# Fitting a nanobody to a BrnT family toxin

The surface this nanobody covers on its target, a BrnT family toxin from Gammaproteobacteria, takes in a turn and its flanking strands near the N-terminus, the aromatic end of a helix, and neighbouring strands and loops with both polar and nonpolar side chains. The structures and binding effects described here may be plausible, but all are computed and none is measured.

Target sequence: MPVLSLFGLIFEWHDDKFELVHKKRGITLDEVASVFFDSNSLEKEDFGAYSEQRTLIIGMSNQARLLVVVWTQRDETYRIITAFFPTKHQEREYAHARH

Starting nanobody: EVQLVESGGGLVQPGGSLRLSCAASGFTFSKNIFSWVRQAPGKGLEWVATIKNDPDDKDYVDSVKGRFTISRDNAKKSLYLQMNSLRAEDTAVYYCAKPMSTVGSGSSRGQGTLVTVSS

Modelled complex:
């Protein structure tokens, strides 16, 4: 699984999944990584629990747009599972969490 | 409540130096990774440097390597950025930041401190 240092943090991703994210949605891994620096981000546990615990984060990227990032931490590495644009409901959740 | 407070910004001439400080409270400082990020007027947020739990584990954006040094003092719960050989393009509001972590705390960023590098 590829590993890349972005902003001094170590990220990994599944190549096939992230190729879809990039080509279909125009979301780069660099932009995904920036979401982890949004102090207003909303963290949620992904209750669809698979073989590992997953976390969902809704946050503002360095491109000034909201993303939803599904990830899990493995050792000292942030494993990115997928990223996409929020629904209107998720946008409202983000706005309410700031208060 | 997690709080990060930056200080030490100011006006300096090109080639000058500044030392930024960040005081942290409301969480276990020694178990967290910290970064400096900056925002120039009218520009997006740019990552500058990261320091990990191990204070010797540091990384920098290429444009500041050899000029800037990130450091931490776990006893004082403080993060520092020593900036030498400053250039006009270093002009920005500098923020200390704690990225999201699985050790029980979310992402945080302070209010920032302005660094102006001008003749």
């Amino acid at each position: 699984m590829p590993v890349l240092s972005l902003f001094g943090l170590i990220f990994e991703w599944h190549d096939d999944k992230f190729e879809l994210v990039h080509k279909k949605r125009g979301i780069t891994l660099d932009e995904v990584a920036s979401v982890f620096f949004d102090s207003n981000s909303l963290e949620k546990e992904d209750f669809g629990a698979y073989s590992e615990q997953r976390t969902l984060i809704i946050g503002m990227s360095n491109q000034a747009r909201l993303l939803v990032v599904v990830w899990t931490q493995r050792d000292e590495t942030y494993r990115i599972i997928t990223a996409f644009f929020p629904t209107k409901h998720q946008e409202r959740e983000y706005a309410h969490a700031r208060h | 409540e997690v709080q990060l407070v930056e200080s030490g910004g100011g006006l300096v001439q090109p080639g000058g130096s500044l030392r930024l400080s960040c005081a942290a409270s409301g969480f276990t400082f020694s178990k967290n990774i910290f970064s400096w990020v900056r925002q120039a007027p009218g520009k997006g947020l740019e990552w500058v440097a990261t320091i990990k739990n191990d204070p010797d584990d540091k990384d920098y954006v290429d444009s500041v390597k050899g000029r800037f040094t990130i450091s931490r003092d776990n006893a004082k719960k403080s993060l520092y950025l020593q900036m030498n050989s400053l250039r006009a393009e270093d002009t920005a509001v500098y923020y200390c930041a704690k990225p999201m972590s699985t050790v029980g705390s979310g992402s945080s960023r302070g209010q920032g401190t302005l660094v102006t590098v001008s003749s």

Residues are numbered sequentially along each chain, without an antibody numbering scheme. At the start, the nanobody's Trp47 and Thr50 hydrogen-bond to the backbone of target Phe7, while its Ile33, Ser35 and Pro99 together cover target Leu9 and Phe37. Its third binding loop, CDR3, also reaches target Phe36, Trp71, Gln73 and Tyr78.

Every mutation is in the nanobody. Each design is built from and compared with the working design, the best so far, which is initially the starting sequence.

## 1. What does Ser101→Gly do in CDR3?

Computed binding goes down. Ser101 only grazes target Gln73 and Tyr78, yet the glycine version cannot be placed reliably on the target. Such light contacts explain little, though glycine may make the loop too flexible.

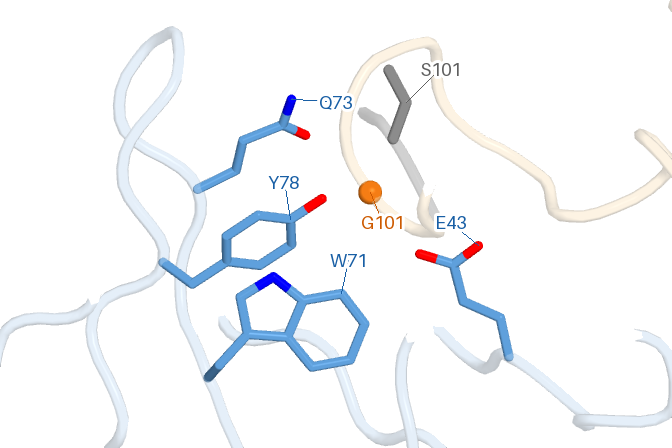
Ser101→Gly, with the old side chain in gray, the new residue in orange, and target Glu43, Trp71, Gln73 and Tyr78 in blue. Each close-up shows one of several predicted models, with close polar atoms joined by dashes; the text follows the consensus of the predictions, so the two can differ.

## 2. How does Thr50→Tyr/Asp59→His/Pro99→Ala/Ser107→Ile fare?

Predicted affinity falls. In the working design, Thr50 of CDR2 bonds to the backbone of target Phe7, Pro99 rests on target Leu9 and Phe37, and Ser107 bonds to the backbone of target Phe36 and Asp38. Asp59 makes only light contact. The variant has no dependable binding arrangement, and no single mutation can be blamed.

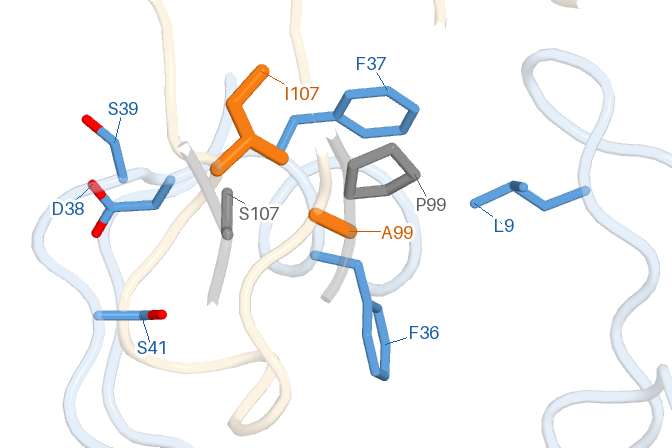
Ser107→Ile and Pro99→Ala, overlaid on the earlier pose near target Leu9, Phe36, Phe37 and Asp38.

## 3. What comes of Lys52→Glu/Met100→Phe/Ser101→Glu/Ser107→Asp?

The combination is predicted to weaken binding. It replaces Met100, which lies against target Phe36, Glu43, Ile57 and Trp71, with a rigid ring, and brings acidic side chains toward a surface that already carries some. Crowding or repulsion could be responsible, but the new contacts are too uncertain to tell.

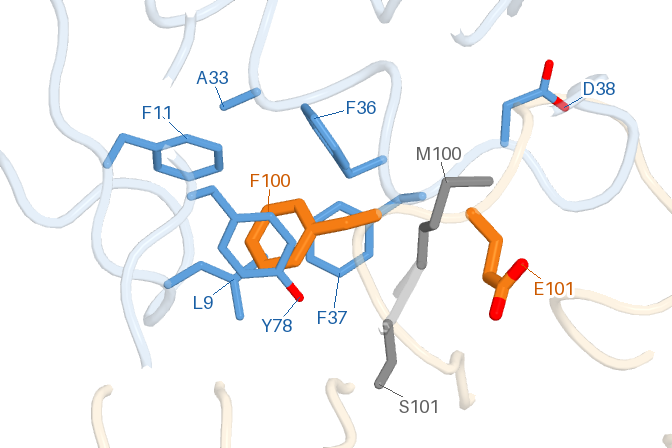
Met100→Phe and Ser101→Glu, overlaid on the earlier pose near target Phe36, Phe37 and Tyr78.

## 4. How does Asp59→Trp affect binding?

Computed binding goes down. Asp59, in CDR2, sits just within reach of target Ser5 and Gly8, and with tryptophan no convincing complex emerges. A large ring may fit poorly beside this turn, where a short polar group can stay solvated or find a hydrogen-bond partner.

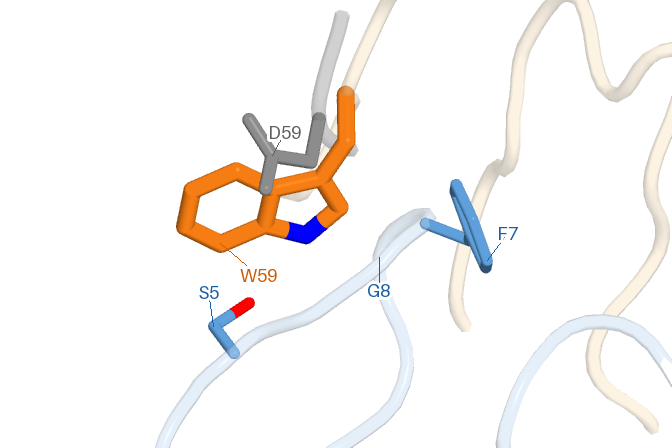
Asp59→Trp beside target Ser5, Phe7 and Gly8.

## 5. What happens with Ser35→Asn in CDR1?

Predicted affinity falls. Ser35 sits against the ring of target Phe37, whereas the asparagine variant's placement is uncertain. A longer, strongly polar amide is probably hard to accommodate against that aromatic surface.

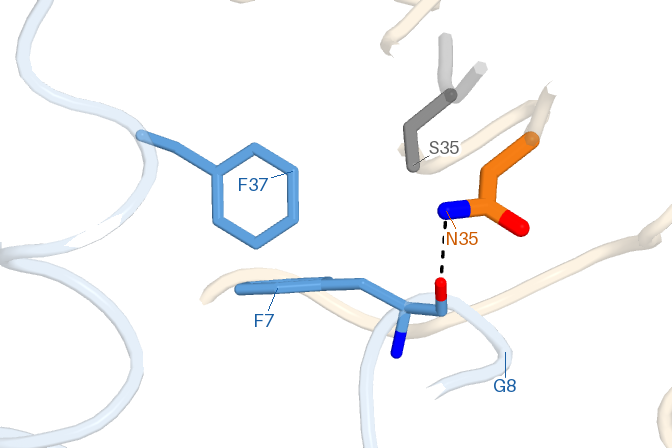
Ser35→Asn with target Phe7, Gly8 and Phe37.

## 6. Does Thr102→Trp make a difference?

Computed binding stays about level, and the working design is kept. Thr102, in CDR3, contacts target Trp71 and bonds to target Gln73 through both backbone and side chain. Tryptophan keeps the backbone bond and the packing against that glutamine but gives up the rest, suggesting that the backbone matters more here than the hydroxyl.

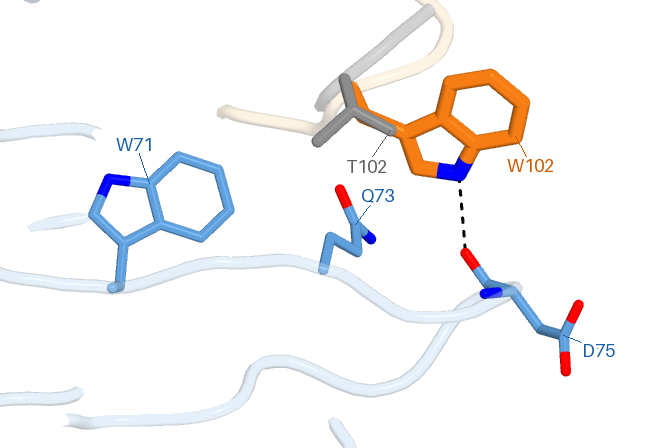
Thr102→Trp with target Trp71, Gln73 and Asp75.

## 7. What is the effect of Ser107→Phe?

This mutation is predicted to weaken binding. It removes the CDR3 hydroxyl that bonds to the backbone of target Phe36 and Asp38, and the resulting complex is poorly defined. Since serine already reaches the target's main chain, there may be no room for a phenyl ring.

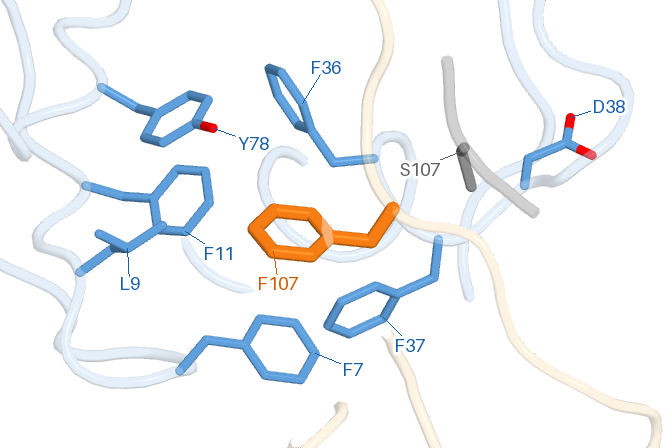
Ser107→Phe with target residues including Phe36, Phe37 and Asp38.

## 8. Where does Thr50→Phe/Asp59→Asn/Pro99→Phe/Ser107→Leu lead?

Computed binding goes down. Thr50 lies against target Gly8, Pro99 against target Leu9 and Phe37, and Ser107 against the end of the target helix. All become bulkier, and the nanobody no longer has a trustworthy placement. Overfilling is a reasonable inference, though the mutations' effects cannot be separated.

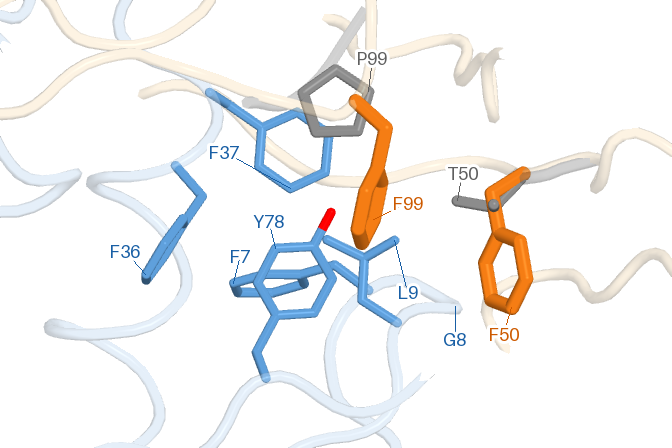
Pro99→Phe and Thr50→Phe, overlaid on the earlier pose near target Phe7, Gly8, Leu9 and Phe37.

## 9. What is the effect of Ser107→Ala?

Predicted affinity rises, and this becomes the working design. Alanine gives up serine's bonds to the backbone of target Phe36 and Asp38 and settles against target Phe37. Elsewhere, the nanobody's Asp59 gains a hydrogen bond to target Ser5 and contact with target Gly8. A methyl group seems to suit this aromatic spot, so the trouble with phenylalanine is more likely its size than the missing hydroxyl.

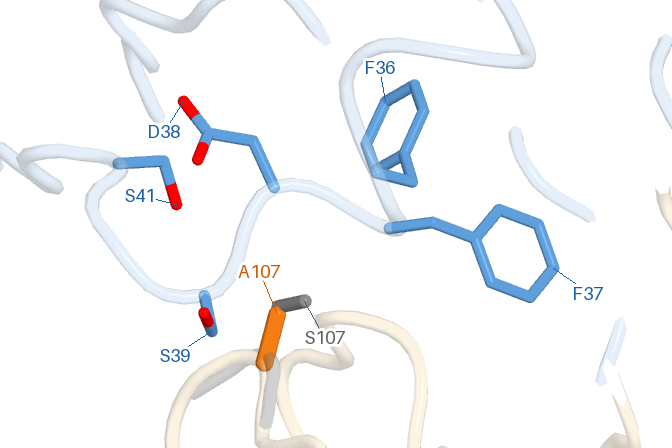
Ser107→Ala with target Phe36, Phe37, Asp38, Ser39 and Ser41.

## 10. How does Thr50→Tyr/Asp59→His/Ala97→Phe/Thr102→Arg compare?

Computed binding goes down sharply. The side chains of Thr50, Asp59 and Thr102, which bond to target Phe7, Ser5 and Gln73 respectively, are all replaced, while Ala97 acquires a ring close to target Phe37. No reliable complex is available to show which change costs most.

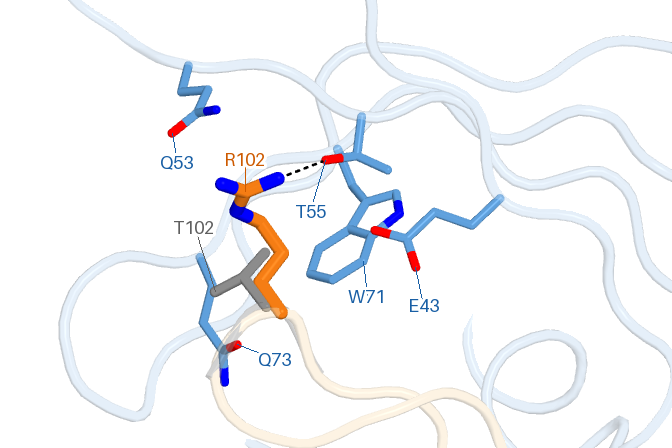
Thr102→Arg with target Glu43, Gln53, Thr55, Trp71 and Gln73.

## 11. What does Ile33→Val/Met100→Ala do?

The pair is predicted to strengthen binding greatly, and both mutations are carried forward. In CDR1, Val33 only brushes target Leu9 and Glu76, where isoleucine packs closely. Ala100 sheds methionine's packing against target Phe36, Glu43, Ile57 and Trp71 but keeps its own backbone bonds to target Phe36 and Tyr78. The nanobody's Lys52 also loses its packing against target Glu76, and its Asp59 loses the bond to target Ser5.

These losses do not explain the gain. Smaller side chains may let the backbone seat with less strain, but neither mutation is tested alone.

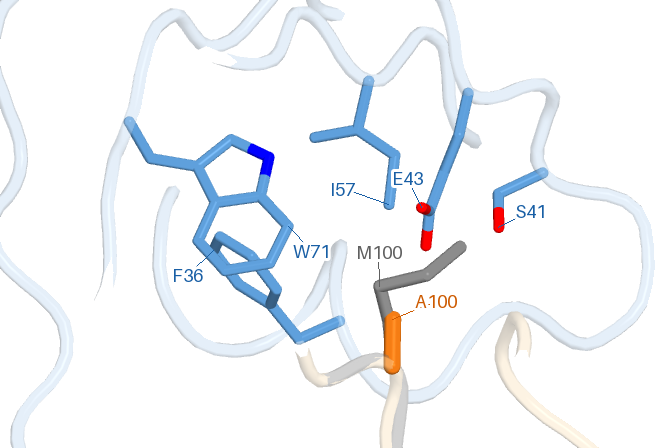
Met100→Ala with target Phe36, Ser41, Glu43, Ile57 and Trp71.

## 12. What happens with Ser101→Trp?

Predicted affinity falls steeply. Like serine, tryptophan merely skims target Trp71, Gln73 and Tyr78, adding a faint touch on target Asp75. Meanwhile the nanobody's Thr102 loses its hydrogen bonds to target Gln73, and its Asn53 loses the bond to target Glu76. Together with the glycine result, this suggests that serine helps keep CDR3 in a useful shape.

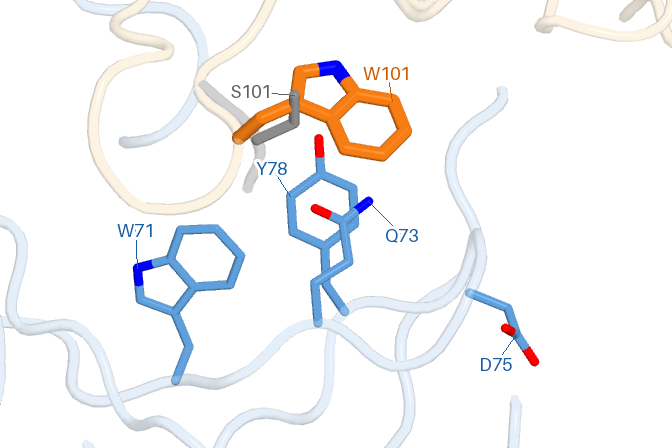
Ser101→Trp with target Trp71, Gln73, Asp75 and Tyr78.

## 13. Does Ser105→Gly make a difference?

Computed binding goes up, so glycine joins the working design. Ser105, in CDR3, has no lasting contact with the target, and Gly105 only just reaches target Glu43. That hardly accounts for the result; glycine may allow a more comfortable bend at this point in the loop.

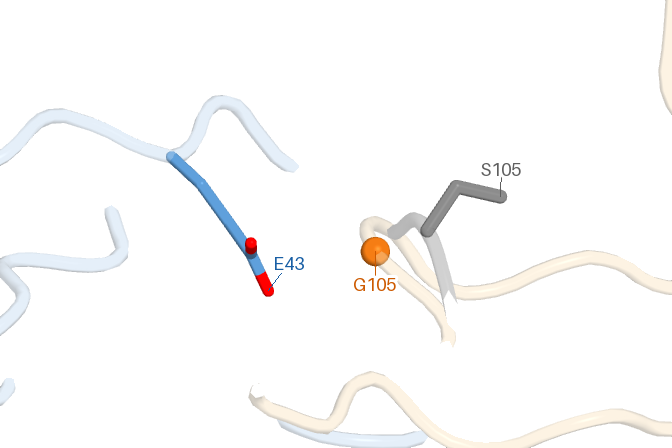
Ser105→Gly beside target Glu43.

## 14. What comes of Val33→Ala/Lys52→Arg/Asn53→Arg/Thr102→Ser?

Predicted affinity rises, and the whole set is kept. In CDR2, Lys52 and Asn53 make only glancing contacts beforehand. Arg52 now bonds to the backbone of target Gly8 and lies along target Ile10 and Glu76, while Arg53 packs against that glutamate and bonds to it through its own backbone. A like-charge approach between the nanobody's Asp57 and target Glu76 also disappears.

Ala33 stays in light contact with target Leu9, and Ser102 keeps the backbone bond to target Gln73 without the side-chain bond. Long, positive side chains plausibly suit this acidic edge, but the credit belongs to the set.

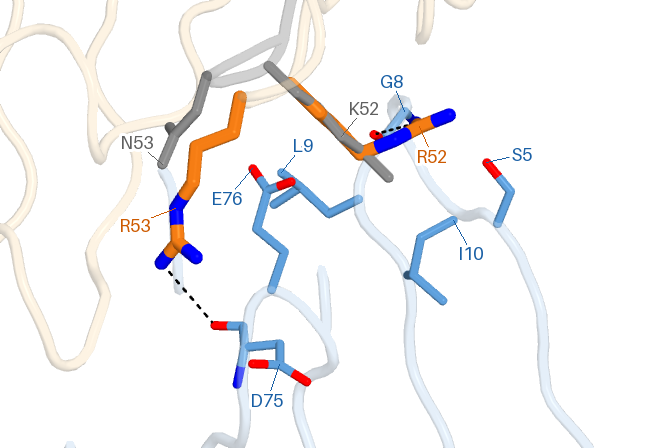
Lys52→Arg and Asn53→Arg with target residues including Gly8, Ile10, Asp75 and Glu76.

## 15. How does Thr50→Glu/Pro99→Glu fare?

It is predicted to weaken binding severely. Thr50 fits against the target's Phe7–Gly8 turn and Pro99 covers target Leu9 and Phe37, but the glutamate variant finds no clear seat. Burying negative charges against this largely nonpolar patch probably costs too much in lost solvation.

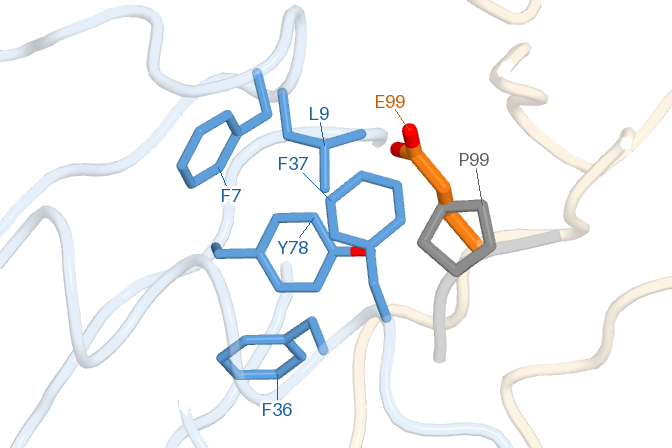
Pro99→Glu, overlaid on the earlier pose near target Phe7, Leu9, Phe36, Phe37 and Tyr78.

## 16. How does Pro99→Val affect binding?

Computed binding goes down. Valine keeps proline's contacts with target Leu9 and Phe37 and adds target Phe36. The nanobody's Trp47 gains contact with target Phe37 as its Ser35 loses it, and its Ser102 gains packing against target Trp71 and a side-chain bond to target Gln73. The added contacts do not explain the drop, which may reflect the loss of proline's backbone rigidity.

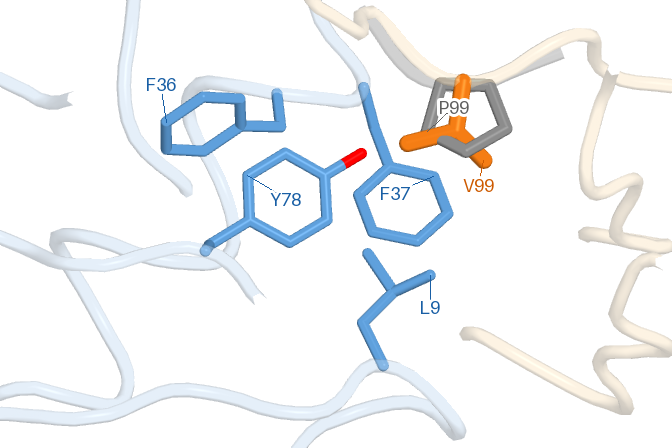
Pro99→Val with target Leu9, Phe36, Phe37 and Tyr78.

## 17. Where does Thr50→Arg/Asp59→Ala lead?

Predicted affinity falls a long way. Arg50 bonds to the backbone of target Gly8 in place of threonine's bond to target Phe7, and the nanobody's Arg52 shifts from target Gly8 to the backbone of target Asp75 and Glu76. Asp59 again bonds to target Ser5 in the working design, but alanine holds no stable contact. Although the nanobody's Ala97 gains packing against target Phe37, the rearranged network around the turn appears to be a poor trade.

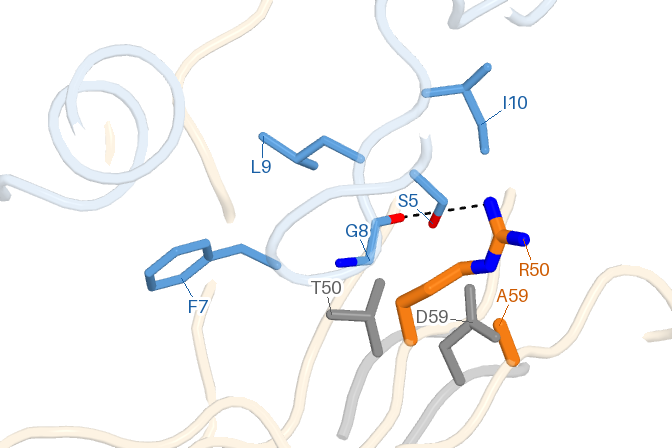
Thr50→Arg and Asp59→Ala with target Ser5, Phe7, Gly8, Leu9 and Ile10.

## 18. What does Ala33→Tyr/Ser35→Lys/Arg53→Tyr/Gly106→Pro do?

Computed binding goes down by a wide margin. The set adds bulk near target Leu9, puts a charge beside target Phe37, removes the arginine lying on target Glu76 and stiffens CDR3 near target Glu43. Any of these could contribute, and the modelled complex is too uncertain to distinguish them.

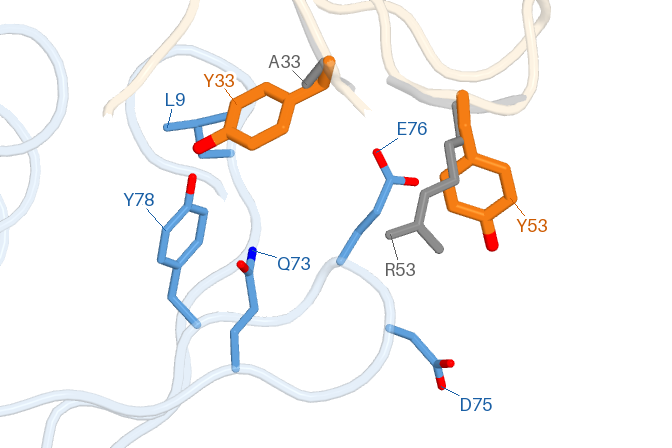
Ala33→Tyr and Arg53→Tyr, overlaid on the earlier pose near target Leu9, Gln73, Asp75, Glu76 and Tyr78.

## Which design ranks highest?

Design 14 does, with predicted binding far stronger than the start's. Relative to the starting sequence, it carries Ile33→Ala/Lys52→Arg/Asn53→Arg/Met100→Ala/Thr102→Ser/Ser105→Gly/Ser107→Ala.

Its sequence: EVQLVESGGGLVQPGGSLRLSCAASGFTFSKNAFSWVRQAPGKGLEWVATIRRDPDDKDYVDSVKGRFTISRDNAKKSLYLQMNSLRAEDTAVYYCAKPASSVGGGASRGQGTLVTVSS

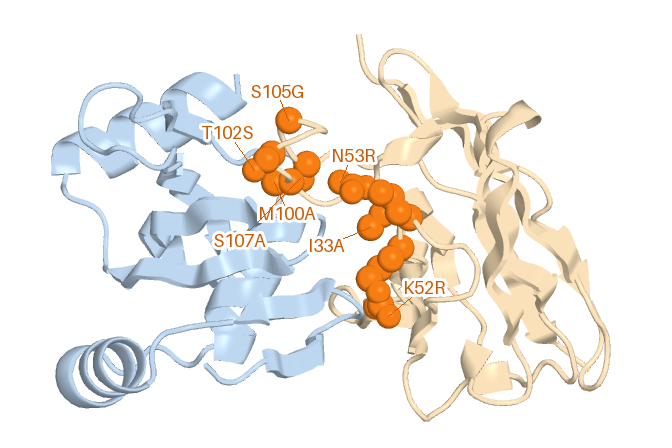
The whole final complex, with the target in pale blue, the nanobody in pale orange and the side chains that differ from the start as orange spheres.

## What does this target want from a binder?

The predictions favor compact side chains over the target's Leu9, Phe36 and Phe37, supplied by the nanobody's Ser35, Pro99, Ala100 and Ala107. CDR3 holds on largely through its backbone, with position 100 bonding to target Phe36 and Tyr78, and position 102, which tolerates varied side chains, bonding to target Gln73. Serine at 101 and glycine at 105 are preferred despite scant contact, perhaps for the loop shape they allow.

Around the target's Ser5, Phe7 and Gly8, the favored hydrogen-bond partners are the nanobody's framework Trp47 and its Thr50, Arg52 and Asp59. Arginines at 52 and 53 beside target Glu76, like the small residues at 33 and 100, are supported as parts of combinations.

The predictions argue against bulk at nanobody positions 35, 50, 59, 99, 101 and 107, against charges facing the nonpolar patch, and against replacing Pro99. On this surface, they favor a close, uncrowded fit over simply adding contacts.